Researcher: The target is a YugN-like family protein from Thermoactinomycetaceae, and the binder is a nanobody.

Target sequence: MIFYDSKTKGIKKEFGEMEKLMKKLGFVRWSWDYERVTYDYKLSANGVSYYLRLSGDVVNDKRLEHPKALLELGTPVFSRHFFPHGLDDTAEVPEELKEEVQQLLNDLEKALLEEKK

Starting nanobody: QVQLVEYGGGSVQAGGYLRLSCVASGSTISEYNFGWYRQAPGKERELVASIERDGSTNYADSVKGRFTISRDNAKNTVYLQMNSLKPEDTAVYYCAADNGGLGSYSYWGQGTQVTVSS

Backbone model:
Amino acid sequence: MIFYDSKTKGIKKEFGEMEKLMKKLGFVRWSWDYERVTYDYKLSANGVSYYLRLSGDVVNDKRLEHPKALLELGTPVFSRHFFPHGLDDTAEVPEELKEEVQQLLNDLEKALLEEKK
Amino acid sequence: QVQLVEYGGGSVQAGGYLRLSCVASGSTISEYNFGWYRQAPGKERELVASIERDGSTNYADSVKGRFTISRDNAKNTVYLQMNSLKPEDTAVYYCAADNGGLGSYSYWGQGTQVTVSS
């Protein structure tokens, strides 16, 4: 499930800052290369694993994992782990996870839109 | 790409134990999720146990309390400890993996035979 209404899309953050922010929010860096990083928050319901995923692409002249690599963030995606076929992003959020997922989306937007002083 | 080879199959008496190993090559297993499937003759293949890259485990009801899945990332190996074996556990056991990507390719071993005699 893709959260098109989320305000994360187009936000720019330096990689060093993004690493600290996502770790504080409980996200784990799942995968990366020189140009792209993906962060996951794991959820579980009824023995099934789910992930809230946020990715970012490098848009300046740096490469990951340079702390000054500037990431442009995408839209959050909710996925079900369908072992051994990986993730399925067509899955709906289960009822028992809906409140938690909404809270995560709110926390994510708040943290990413917050200016540093 | 990861390649999987199962070891540790064999014949045992009911009530016995076996430990299966799934040895991976071509990539480190730290980024992969693993599971053991089994298939008895004339039956559909079933998931027996799974272990995610974070160590979270799940078990089929038929093996809960008897089987334990584990992973050793340093040895690039996944294990299935099978205790209190029953004749119904007789099957070919397959190691399987995915990498947690969208629509990930499924990686499979060739299988190892487990036979439990009464």

Where do they meet?

Modeller: On target strands carrying K42, Y51 and H81, and on loops around W30 and from F83 to L87. Numbering is sequential along each chain, not an antibody scheme. All structures and outcomes here are computed, with no experimental confirmation. Each round is compared with the baseline, the best design so far.

Researcher: What does the nanobody mutation E31R do?

Modeller: E31, in CDR1, has no steady contact with the target. The swap is predicted to be neutral and is not kept. Arginine rests against target W32, but CDR3 loses some hydrogen bonds, perhaps offsetting that.

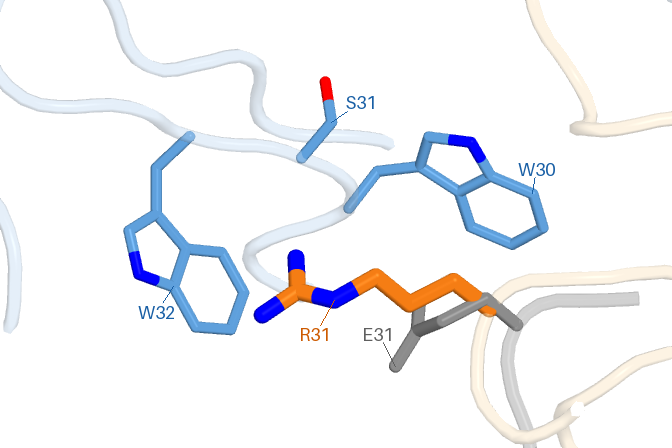
E31R beside target W30, S31 and W32, with the old side chain gray, the new one orange and target residues blue. Here and below, any dashes link polar atoms that lie close in one sampled model; the text counts only contacts that most of the models share.

Researcher: And E31R together with S56D?

Modeller: S56, in CDR2, hydrogen-bonds to target K42. The pair comes out ahead in the prediction and becomes the baseline. Aspartate forms a salt bridge with that lysine, while R31 only grazes the target. Since E31R alone is neutral, S56D probably supplies the gain.

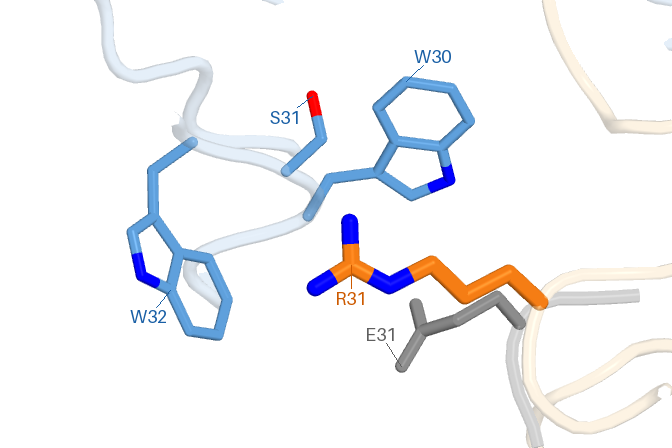
E31R near target W30, S31 and W32.

Researcher: What about D98E, G100L and S104H in CDR3?

Modeller: D98 hydrogen-bonds to target H81 and the backbone of the following loop, G100 makes only glancing contacts, and S104 has a backbone bond to target H85. Predicted affinity rises, and all three are kept. E98 still bonds to H81 and G86, L100 lies against target Y51, H81, G86 and L87, and H104 bonds to the target backbone at P84 and G86. Larger side chains may fill the space around this loop better, though none can be credited separately.

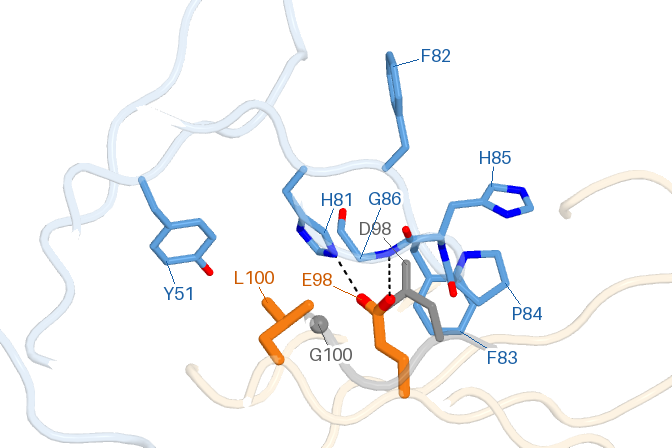
D98E and G100L with target Y51 and H81 through G86.

Researcher: How do R31F, E52Q and H104F fare?

Modeller: R31 touches target W30 and W32, E52 in CDR2 pairs with target K42, and H104 holds the loop backbone. The variant is predicted to bind far more weakly and is dropped. No reliable pose emerges. Glutamine lacks the charge and phenylalanine the hydrogen-bonding groups, so either loss could matter.

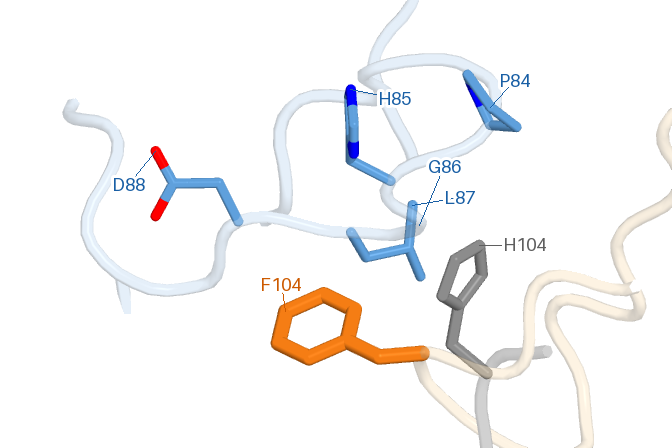
H104F with target P84 through D88.

Researcher: And L100Q with H104V?

Modeller: L100 sits against target Y51, H81 and L87, and H104 against H85 and G86. Predicted affinity falls sharply, so the baseline stands. The binder cannot be placed with confidence, plausibly because it gives up hydrophobic packing and hydrogen bonds together.

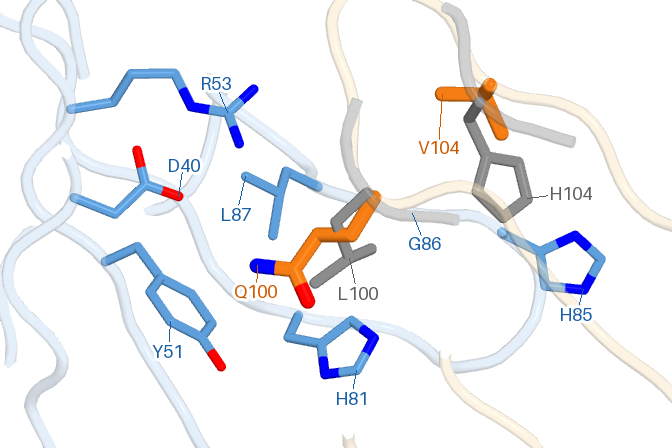
L100Q and H104V with target Y51, H81, H85, G86 and L87.

Researcher: What happens with F34M and Y105S?

Modeller: F34, in CDR1, just brushes target F83, and Y105, in CDR3, has no lasting contact. The pair is predicted to be beneficial and is carried forward. Neither new residue touches more than the old one. Binder A96 gains contact with target P84, but the contacts do not really explain the gain.

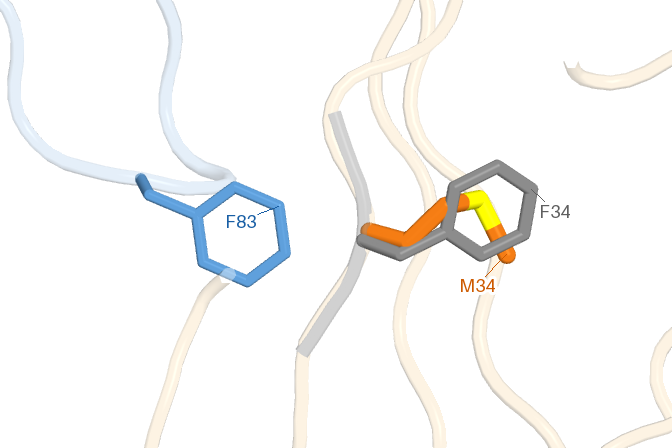
F34M beside target F83.

Researcher: What does N33A do?

Modeller: N33, in CDR1, leans on target F83. Predicted affinity is about unchanged, so asparagine stays. Alanine also reaches F83, suggesting that the amide is dispensable. Meanwhile binder E52 trades its salt bridge for hydrogen bonds to target S49 and Y51.

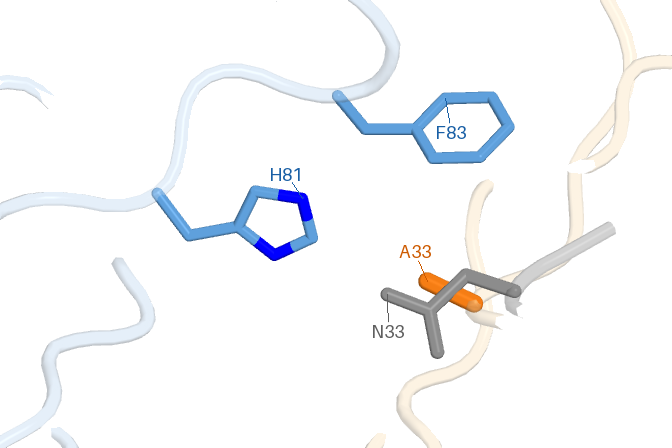
N33A with target H81 and F83.

Researcher: And G35A with L102T?

Modeller: G35, in CDR1, scarcely reaches target F83, while L102, in CDR3, lies against target R36. This pair comes out far behind in the prediction and is discarded. With no dependable pose, the cause is uncertain: an added methyl might crowd position 35, or threonine might pack less well than leucine.

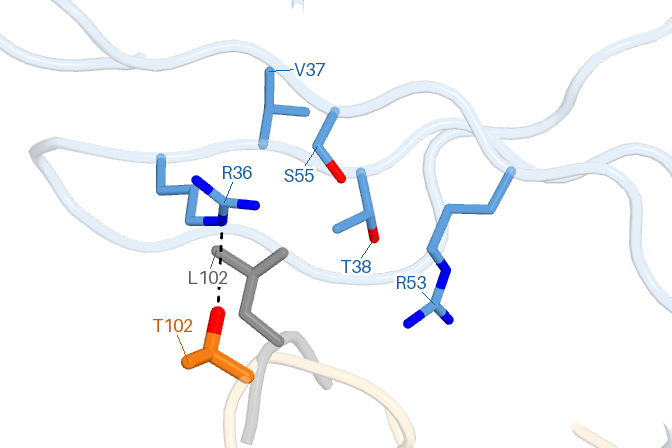
L102T with target R36, V37 and T38.

Researcher: What about E98L alone?

Modeller: E98 contacts target F83 and P84 and hydrogen-bonds to H81 and the G86 backbone. The mutation is predicted to weaken binding greatly and is not kept. The binder adopts a different pose, with L98 skimming target W32 and D33. Leucine's side chain cannot accept hydrogen bonds, which suggests that those bonds anchor CDR3.

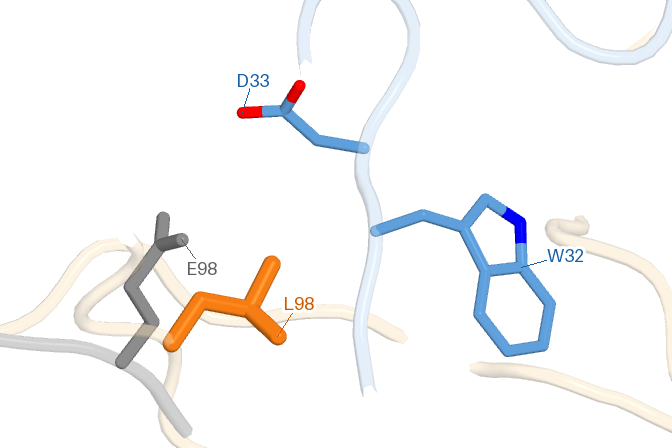
E98L near target W32 and D33, with the old binder laid onto the new pose.

Researcher: How do N33S and S50A compare with the baseline?

Modeller: N33 and CDR2's S50 both touch target F83. Predicted affinity falls, and neither mutation stays. Both replacements still meet F83, but binder E98 loses packing against target H81, as does binder S106 against target P84, so the cost may be indirect.

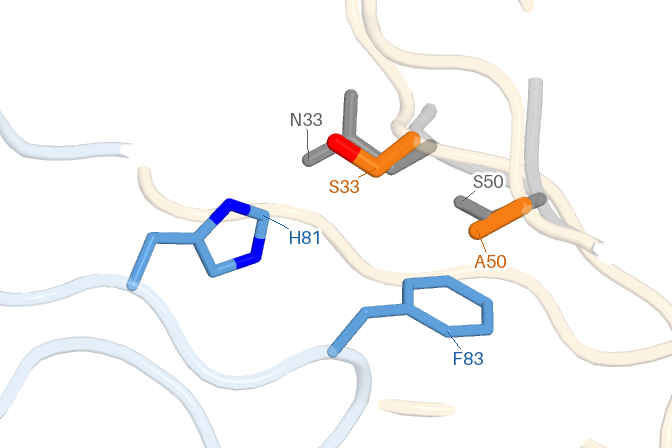
N33S and S50A with target H81 and F83.

Researcher: And S106V?

Modeller: S106, in CDR3, rests on target P84. Valine is predicted to strengthen binding and joins the baseline. It meets the same proline, whose nonpolar ring probably suits methyl groups better than a hydroxyl. Binder E52 also gains a hydrogen bond to target H81.

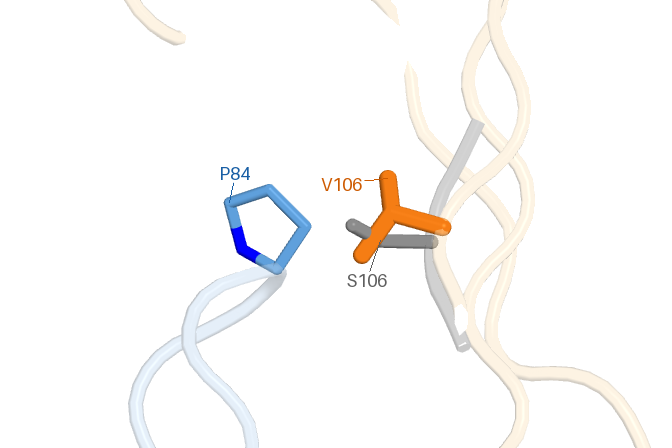
S106V beside target P84.

Researcher: What comes of R53Y with H104T?

Modeller: Binder R53, in CDR2, contacts target W30 and forms a salt bridge with D40, despite lying near the target's own R53. H104 bonds to the loop backbone. The pair is predicted to be deleterious and is set aside. Tyrosine touches target W30, K42 and Y51, and threonine only G86. Losing the salt bridge, the backbone bonds or both probably outweighs the new packing.

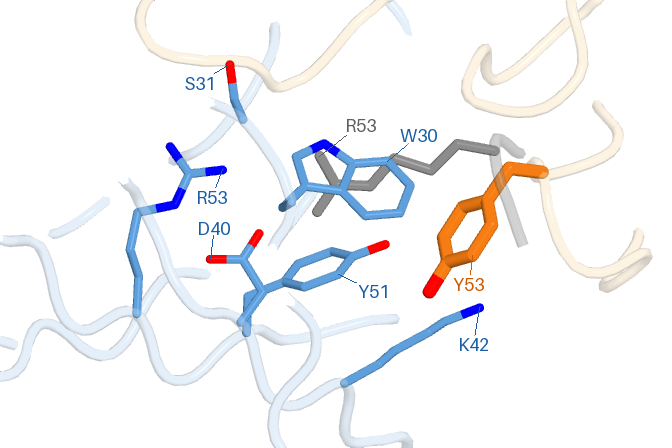
Binder R53Y with target W30, D40, K42, Y51 and R53.

Researcher: And D56R with L100I?

Modeller: D56 pairs with target K42, and L100 contacts target Y51, H81, G86 and L87. The variant comes out level in the prediction, leaving the baseline unchanged. Isoleucine retains most of that packing. Arginine puts a positive charge near K42 but hydrogen-bonds to target S49 and the G47 backbone, which may compensate for the lost bridge.

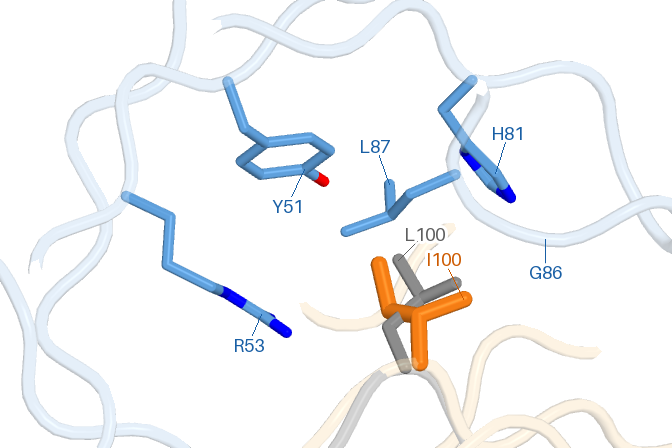
L100I with target Y51, R53, H81, G86 and L87.

Researcher: What does N33A do on the present baseline?

Modeller: N33 still rests against target F83. This time the variant is predicted to bind more tightly, and it is kept. Alanine preserves that contact, while binder E52 gives up its salt bridge to pack against target S49 and H81 and bond to Y51. Only S106V distinguishes this from the earlier N33A round, so the effect seems to depend on context.

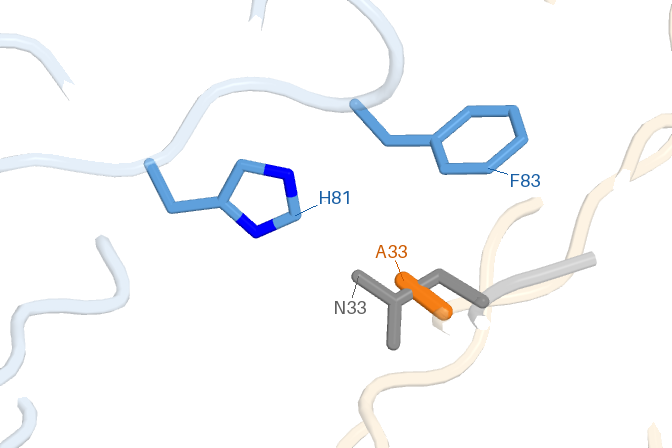
N33A beside target H81 and F83.

Researcher: What about E98T, L102Q and V106I?

Modeller: E98 bonds to target H81 and the H85 and G86 backbone, L102 now lies across target W32, D33, R36 and V37, and V106 touches target P84. Predicted affinity falls steeply, and all three are dropped. There is no trustworthy pose. Threonine may be too short to replace glutamate, but the other mutations could contribute.

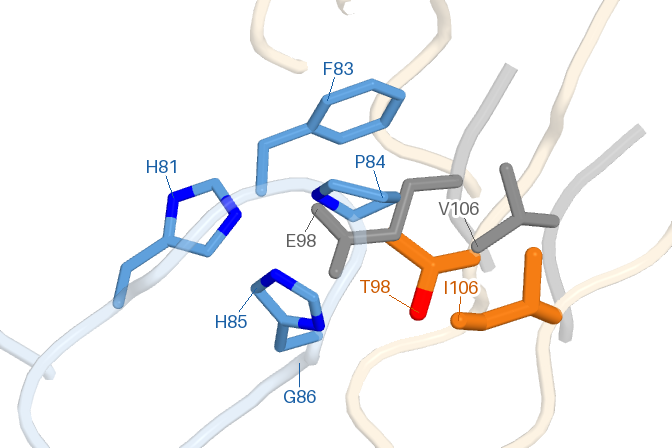
E98T and V106I with target H81 and F83 through G86.

Researcher: And E98I by itself?

Modeller: E98 starts with those same hydrogen bonds. Isoleucine is predicted to be strongly deleterious, so glutamate remains. The binder finds no convincing placement. As with leucine, a nonpolar side chain apparently cannot satisfy this polar spot.

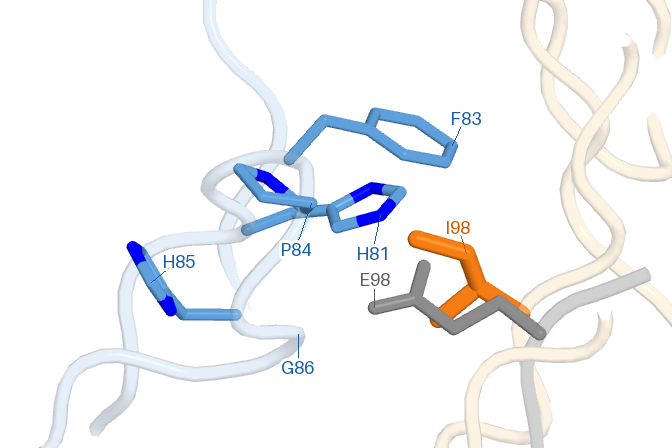
E98I with target H81 and F83 through G86.

Researcher: How does D56S with H104N fare?

Modeller: D56 pairs with target K42 and bonds to S44, while H104 bonds to the target backbone at P84 and G86. The variant comes out far behind in the prediction and is not kept. Serine retains just a hydrogen bond to K42, and asparagine makes no steady contact. Loosening CDR2 and CDR3 together probably explains the drop.

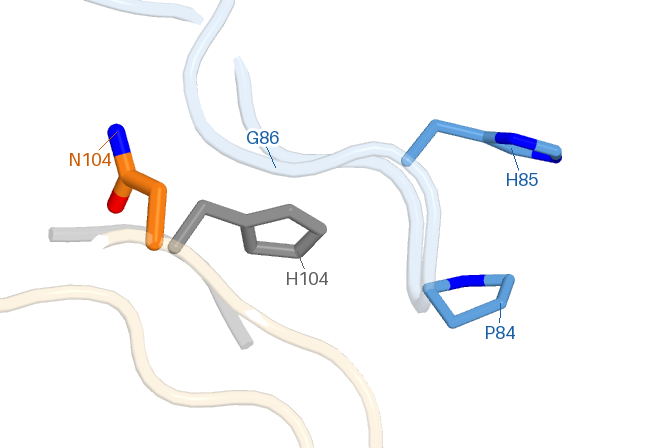
H104N with target P84, H85 and G86.

Researcher: Which design is best overall?

Modeller: The one carrying E31R, N33A, F34M, S56D, D98E, G100L, S104H, Y105S and S106V. It is predicted to bind far more tightly than the start, with a confidently modelled interface.

Final sequence: QVQLVEYGGGSVQAGGYLRLSCVASGSTISRYAMGWYRQAPGKERELVASIERDGDTNYADSVKGRFTISRDNAKNTVYLQMNSLKPEDTAVYYCAAENLGLGHSVYWGQGTQVTVSS

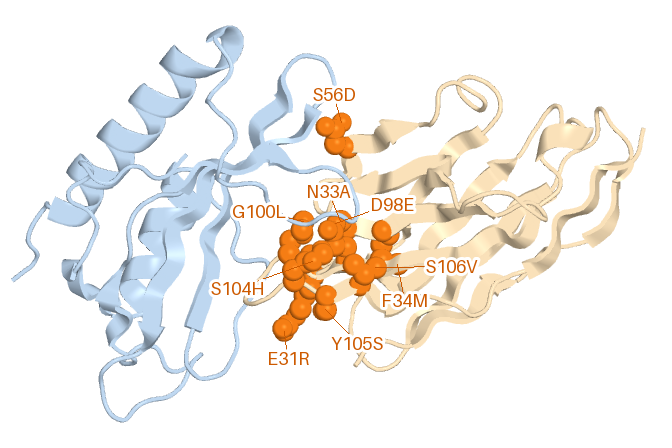
The whole final complex, with the target pale blue, the binder pale orange and side chains that differ from the start as orange spheres.

Researcher: So what does this target want from a binder?

Modeller: The predictions favor a polar grip on target H81 and the following loop, from glutamate at binder position 98 and histidine at 104. Around it they favor nonpolar packing: leucine or perhaps isoleucine at 100, valine at 106 against target P84, and alanine at 33, which joins framework Y37 and L47 on target F83. Leucine at 102 covers the patch near target R36.

In CDR2 they favor E52 bonding to target Y51 and H81, arginine at 53 facing target D40, and aspartates at 54 and 56 facing target K42, though 56 appears to tolerate arginine.

The clearest thing to avoid is a hydrophobic replacement for E98. Variants that replace H104, or make 100 or 102 polar, are also predicted to bind more weakly, although each of them carries other mutations too.